# Minibinder variants against a Beta/Gamma crystallin from Cytophagales

Target, the Cytophagales Beta/Gamma crystallin: MISFILTLLIWSWSDSNTSSTQIDPCEIYGKVYIESNPRFAHFRVYEDDSEAFADIIIFEEQNSLYADEVGHWSFVDDRDFADVYIYFEKDRNMADFAVYYTEYASFAGCNR

Starting binder: QSEEELLRIARREARKYRSPYSAYNGVYEYFYARAIEQGGDRKAFRAFYRANRPVFQRVRAELEQ

Backbone model:
């Protein structure tokens, strides 16, 4: 007999309307290649000077083996070794999401 | 603190600034500074921020009108 908690999930929200068009920066980590042409990037990203407006807080890992959780990015020079291709936008309105860099690994992660 | 009290405080702090951008940033930094003063850390502040997202989302929306 099970009827303790009913979670109202609006199913049409998760599958039919937005699944391919909504970017979740809180799933992004690993080896990052900086694209020079936004047409070849997976994501267009704005670097914000305000942590408050960032979707994700980034710690730059110098060793790619440590870029193994959300917000831990290691920049690589070779596109073939990258997990994600990112173009850095100068205009927030052109970007898919915003990031803020931190000097501390423990500060990195989702800010949504 | 209640949602109503947090909204009051956030709106007060927001009025210190001239632009929506600087106002929302100012509100965010205010609550971060208070968390640190109370012996918290950044993780504690982020937990507070997430638990009170409706307050912050409302303030941001009001500022961007």
């Amino acid at each position: 007999m099970i009827s303790f908690i009913l979670t109202l999930l609006i199913w049409s929200w998760s599958d039919s309307n937005t699944s391919s068009t909504q970017i979740d920066p809180c799933e992004i980590y690993g080896k990052v290649y900086i694209e020079s042409n936004p047409r070849f990037a997976h994501f267009r990203v704005y670097e914000d000077d305000s942590e408050a407006f960032a979707d994700i807080i980034i710690f730059e890992e110098q060793n790619s083996l440590y870029a193994d959780e959300v917000g831990h990015w290691s920049f690589v020079d070779d596109r073939d070794f990258a997990d994600v291709y990112i173009y850095f936008e100068k205009d927030r309105n052109m970007a898919d999401f915003a990031v803020y860099y931190t000097e501390y690994a423990s500060f990195a992660g989702c800010n949504r | 603190q209640s949602e109503e009290e947090l909204l009051r405080i956030a709106r007060r702090e927001a009025r210190k600034y001239r632009s929506p951008y600087s106002a929302y940033n100012g509100v965010y930094e205010y609550f971060y500074a208070r968390a640190i003063e109370q012996g918290g850390d950044r993780k504690a502040f982020r937990a507070f921020y997430r638990a009170n997202r409706p307050v912050f989302q409302r303030v941001r929306a009001e500022l961007e009108q």

Every structure and outcome here is a computed prediction, and none rests on a binding measurement.

## Y21Q + Y28F + Y49F

The starting binder is the first parent. On its helix 2, Y21 hydrogen-bonds to target D48 and the S50 backbone and lies against S50 and F53. Binder Y28 hydrogen-bonds to target E51 and N111 and rests on E51 and A52. On helix 3, Y49 only grazes target A52 and N111.

The predicted affinity conferred by these changes trails far behind the parent's. No reliable bound structure emerges. Lost tyrosine hydrogen bonds are a plausible cause, but the three effects cannot be separated.

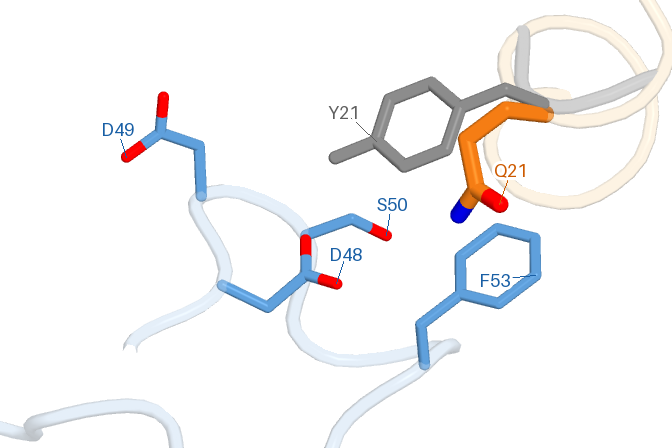
Y21Q overlaid on the parent's pose near target D48, S50 and F53, with the old side chain gray, the new one orange and target residues blue. Here and below, any dashes link polar atoms that lie close in one sampled model; the description keeps to bonds found in a majority of the models.

## R46G + Y49I + E64Q

On binder helix 3, R46 hydrogen-bonds to the backbone of target F107, A108 and C110. Binder Y49 brushes target A52 and N111, and binder E64 scarcely reaches target F53.

Owing to these changes, the modelled complex weakens greatly, and the parent stays. The binder's placement becomes uncertain. Glycine has no side chain to replace the arginine's bonds and tends to loosen helices, so R46G is the leading suspect.

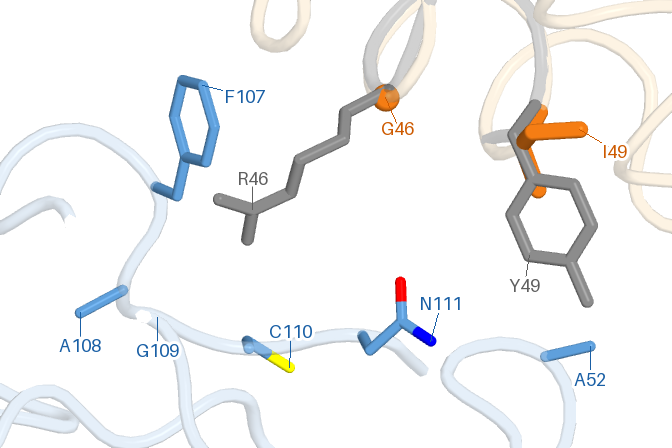
R46G and Y49I on the parent's pose, with target A52 and F107 through N111.

## Y24R + N25T + R60K

On binder helix 2, Y24 covers target A52 and F53, while N25 touches and hydrogen-bonds to target S50. From helix 3, R60 leans on target F53.

This combination is likely to be highly detrimental to binding relative to the parent, and it is dropped. It yields no dependable pose. A charged arginine may suit the nonpolar A52 and F53 surface less well than an aromatic ring, though no change is isolated here.

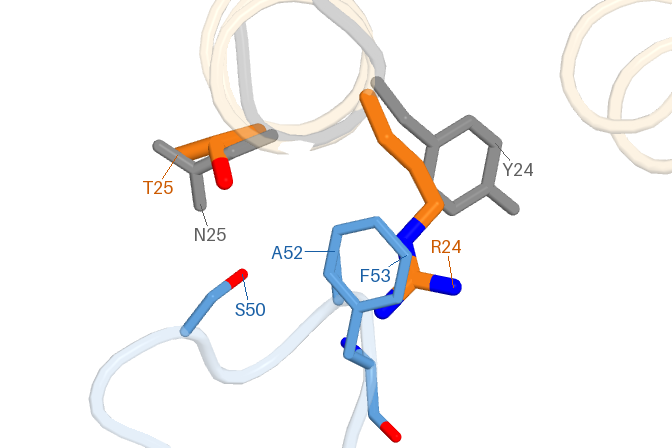
Y24R and N25T on the parent's pose, beside target S50, A52 and F53.

## Y21K

Binder Y21, which bonds to target D48 and S50 and lies against F53, changes alone.

The Y21K variant shows far poorer predicted binding and is set aside. Its pose is unresolved. Lysine could in principle pair with the acidic D48, so the result suggests that charge cannot stand in for the ring and its hydroxyl.

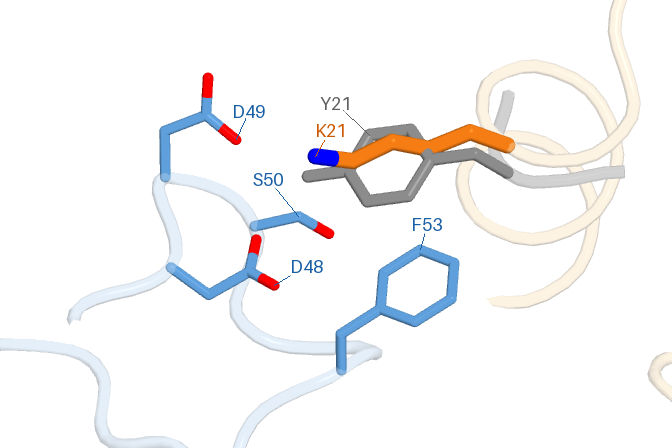
Y21K beside target D48, D49, S50 and F53.

## N25T

Binder N25 sits against target S50 and hydrogen-bonds to it.

With N25T adopted, the target is expected to be held more tightly, and this variant becomes the parent. T25 makes the same kinds of contact with S50, so these do not explain the gain. Threonine has fewer conformations and may present its polar group at a lower cost. The earlier loss with Y24R + N25T + R60K therefore probably stems from one or both of the other changes.

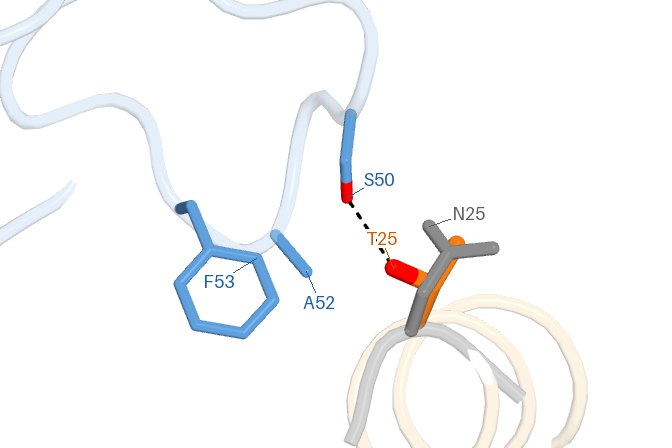
N25T beside target S50, A52 and F53.

## T25A + R42E + Q57R

Binder T25 bonds to target S50. On helix 3, R42 forms a salt bridge with target E51 and rests on F107, while binder Q57 has no lasting target contact.

The computed affinity of this variant falls far below that of the parent, which is retained. No clear binding mode remains. Alanine cannot make the threonine's side-chain hydrogen bond, and glutamate may be repelled by target E51. Either could contribute.

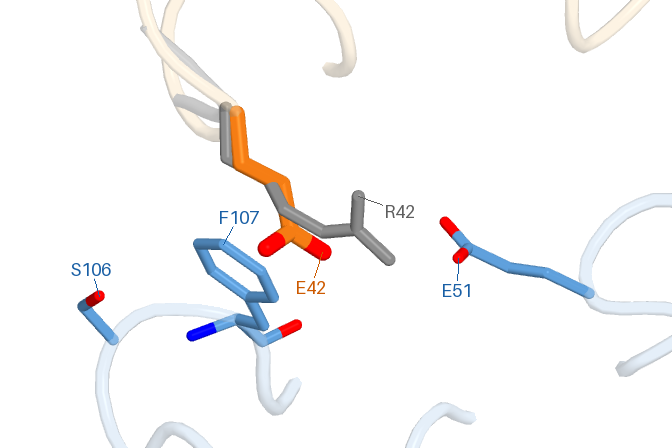
R42E on the parent's pose, near target E51, S106 and F107.

## R42K

Binder R42, paired with target E51 and touching F107, is exchanged for the other strongly basic residue.

Owing to R42K, the predicted complex weakens, so the change is not kept. K42 preserves both the salt bridge and the F107 contact, leaving the loss without an obvious explanation. Side-chain shape may matter here beyond charge.

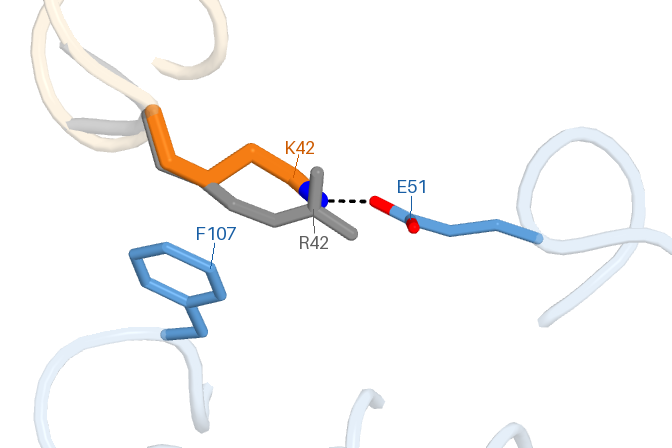
R42K near target E51 and F107, with the parent laid onto the variant's pose.

## F31L

F31 lies on binder helix 2 and makes no persistent contact with the target.

Relative to the parent, F31L is likely to be very harmful to binding, and phenylalanine stays. The variant cannot be placed reliably, and interface contacts offer no reason. The ring may support the binder's own fold in a way that the smaller leucine cannot.

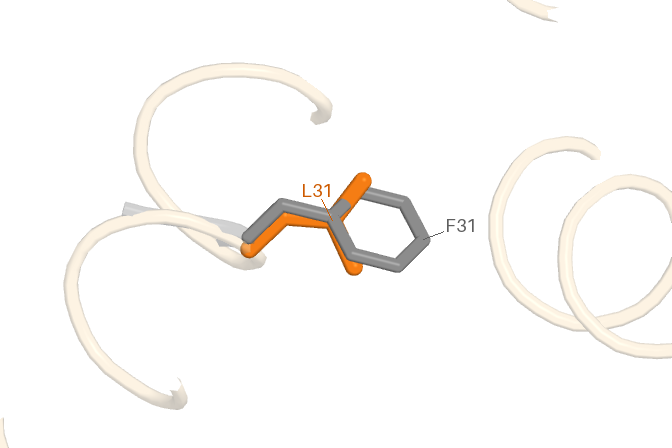
F31L on the parent's pose, with no target residue near enough to draw.

## Y21R + Y28F + R50Q

Binder Y21 hydrogen-bonds to target D48 and S50, and binder Y28 to target E51 and N111. On helix 3, R50 bonds to the backbone of target C110 and R112.

This variant shows much poorer modelled binding and goes no further. It has no well-defined pose. Arginine at position 21 may share lysine's difficulty, although losing the Y28 hydroxyl or shortening R50 could also count.

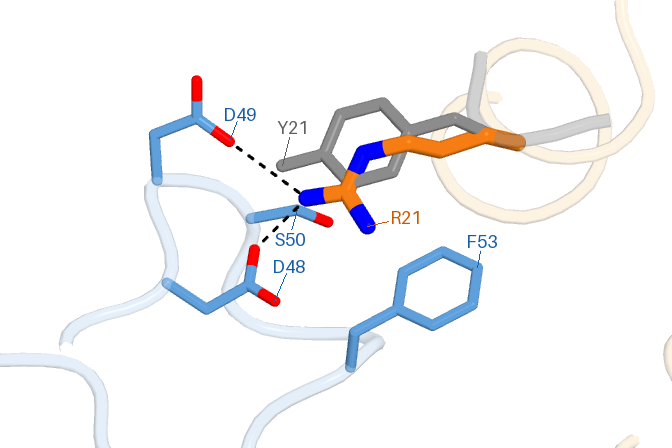
Y21R beside target D48, D49, S50 and F53.

## Y21W

Binder Y21 sets its ring against target S50 and F53 while bonding to D48. Tryptophan offers a different aromatic side chain.

Should Y21W be adopted, the target is predicted to be held far more weakly, so the parent stands. No convincing complex is found. Aromatic character alone seems insufficient, perhaps because the bulkier indole cannot reproduce the hydroxyl's bonding geometry.

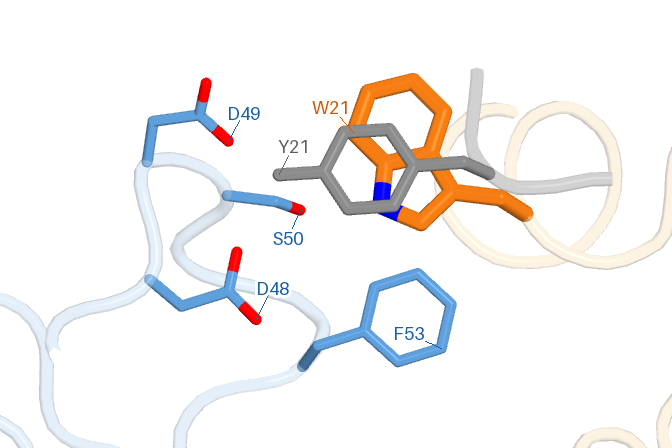
Y21W with target D48, D49, S50 and F53.

## Y21E

The same binder tyrosine, partner to target D48, S50 and F53, now becomes glutamate.

The affinity predicted for Y21E trails the parent's by a wide margin, and Y21 remains. The bound arrangement is uncertain. Repulsion from target D48 and D49 may contribute, but both charges fare badly here, which points to the missing tyrosine as the shared cause.

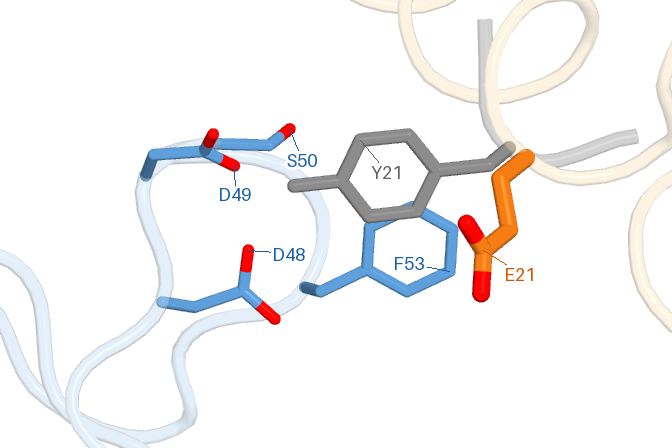
Y21E near target D48, D49, S50 and F53.

## Y28L

Binder Y28 lies over target E51 and A52 and links E51 and N111 through hydrogen bonds.

Owing to Y28L, the computed complex weakens sharply, and the change is discarded. There is no trustworthy pose to inspect. Leucine is hydrophobic but lacks the flat ring and hydroxyl, so it probably cannot bridge these two stretches of the target.

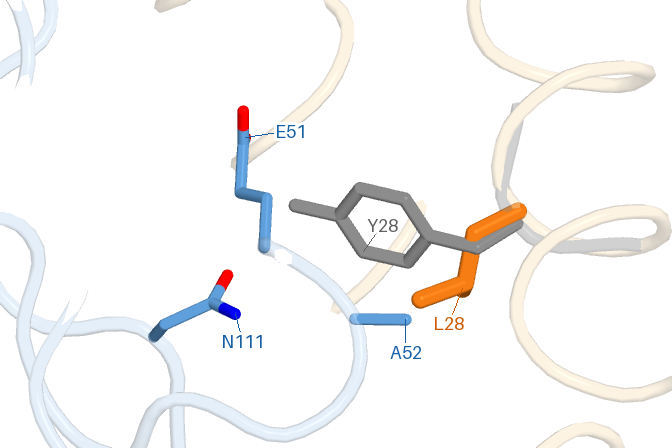
Y28L on the parent's pose, with target E51, A52 and N111.

## Y24I + R53Q + R60Y

Binder Y24 and R60 both contact target F53, and Y24 also covers A52. Binder R53, on helix 3, bonds to the backbone of target N111 and lies along R112.

These changes are likely to be strongly detrimental to binding, and the parent is kept. The variant finds no settled position. Both combinations that alter positions 24 and 60 lose heavily, hinting at a disturbed fit around target F53, though neither position is tested alone.

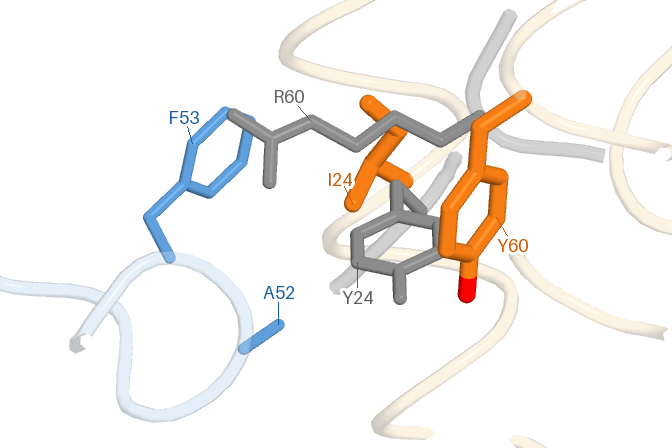
Y24I and R60Y beside target A52 and F53.

## Y21N + Y28F + R50F

All three binder residues make hydrogen bonds: Y21 to target D48 and S50, Y28 to target E51 and N111, and R50 to the target backbone at C110 and R112.

The variant shows far poorer predicted binding and is not carried forward. Its contacts cannot be assigned. Neither phenylalanine can supply the former side-chain bonds, but replacing Y21 may be enough to explain the loss, so the cost of Y28F itself remains unknown.

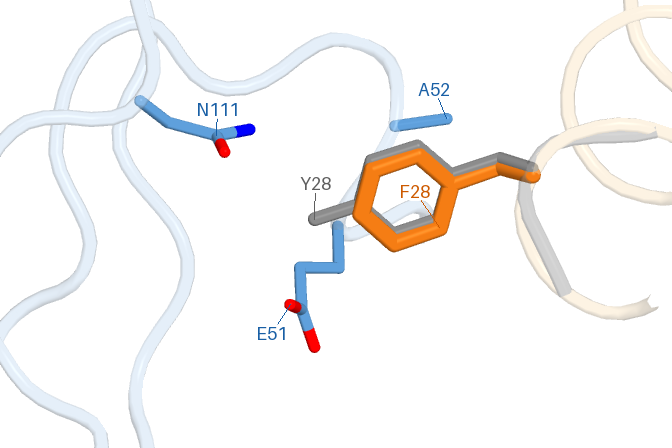
Y28F on the parent's pose, near target E51, A52 and N111.

## R46F

In the current parent, binder R46 hydrogen-bonds to the backbone of target loop residues G109 and C110.

Should R46F be adopted, the target is expected to be held much more weakly, so arginine stays. No stable placement is predicted. Exposed loop backbone probably calls for a hydrogen-bond donor, which also fits the loss in the variant containing R46G.

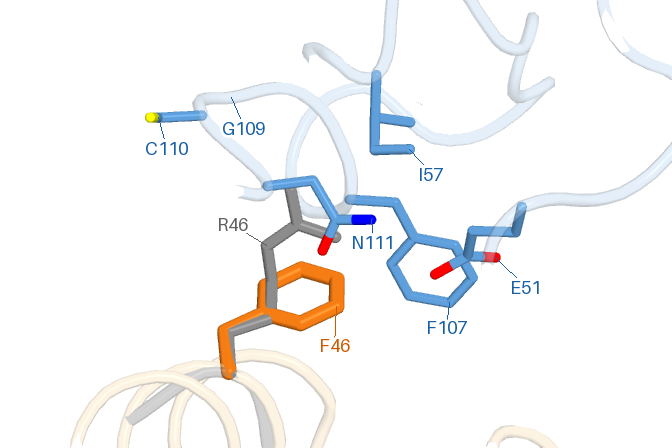
R46F on the parent's pose, among target E51, I57, F107, G109, C110 and N111.

## A35V + R42P + Y49R

A35, on binder helix 2, has no sustained target contact. Binder R42 pairs with target E51 and touches F107, while binder Y49 only skims target A52 and N111.

The predicted affinity conferred by these changes far exceeds the parent's, and all three pass into the new parent. Binder R49 hydrogen-bonds to the backbone of target A52 and N111 and to the N111 side chain. P42 still touches target F107 but gives up the salt bridge, V35 makes no regular target contact, and binder R53 no longer rests on target R112.

The likeliest source of the gain is R49, whose long side chain and multiple donors turn a marginal contact into a polar link between two target segments. Valine or proline may also adjust the binder's fold, and no variant separates their contributions.

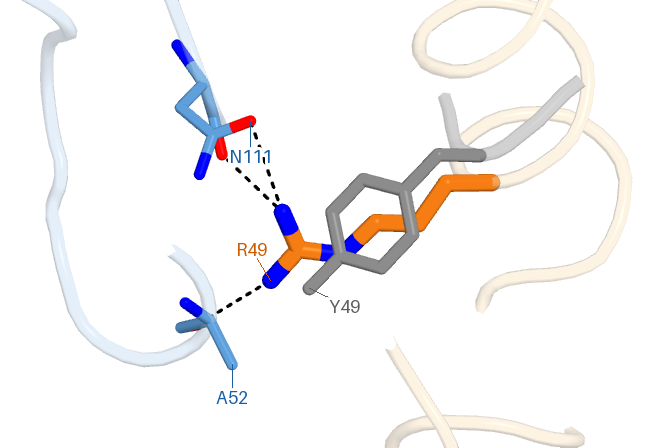
Y49R beside target A52 and N111.

## Y28L + P42L + R60M

Binder Y28 bonds to target E51 and N111, while binder P42 and R60 rest on target F107 and F53, respectively.

Owing to these changes, the modelled complex weakens severely, and the parent stands. No credible pose results. Y28L is already very damaging alone in an earlier parent and could account for this, so little can be inferred about P42L or R60M.

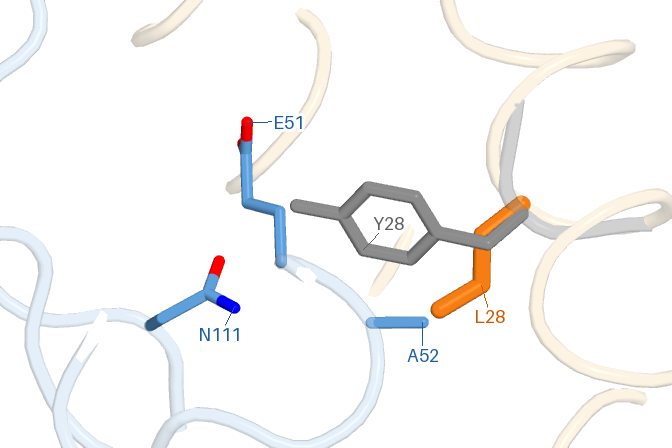
Y28L on the parent's pose, beside target E51, A52 and N111.

## The best design: N25T + A35V + R42P + Y49R

The best design has a confidently modelled interface and is predicted to bind far better than the start.

Its sequence: QSEEELLRIARREARKYRSPYSAYTGVYEYFYARVIEQGGDPKAFRAFRRANRPVFQRVRAELEQ

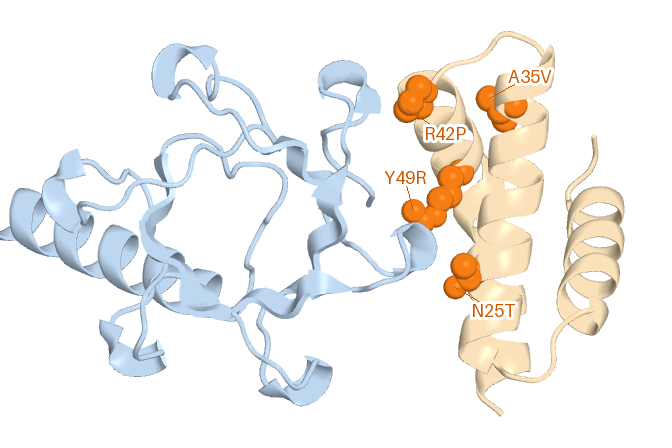
The whole final complex, with the target pale blue, the binder pale orange and side chains that differ from the start as orange spheres.

## What this target wants from a binder

The predictions favor a binder that spans two target segments, D48 to F53 and F107 to N111. On binder helix 2, they favor tyrosine at positions 21 and 28, where it combines ring packing with hydrogen bonds: Y21 to target D48 and S50, and Y28 to target E51 and N111. Threonine is preferred to asparagine at position 25, facing target S50. Binder Y24 and R60 cover target F53, though the evidence for keeping them comes only from combined changes.

On helix 3, the predictions favor arginines at 46 and 49 that donate hydrogen bonds to the target backbone. R49 is supported only in company with V35 and P42. In that setting, position 42 keeps its contact with target F107, and the salt bridge to E51 is dispensable.

The predictions argue against a charged residue or tryptophan at binder position 21, leucine at 28, phenylalanine at 46 and lysine in place of arginine at 42. They also favor retaining binder F31, since even a residue without a steady target contact can be costly to replace.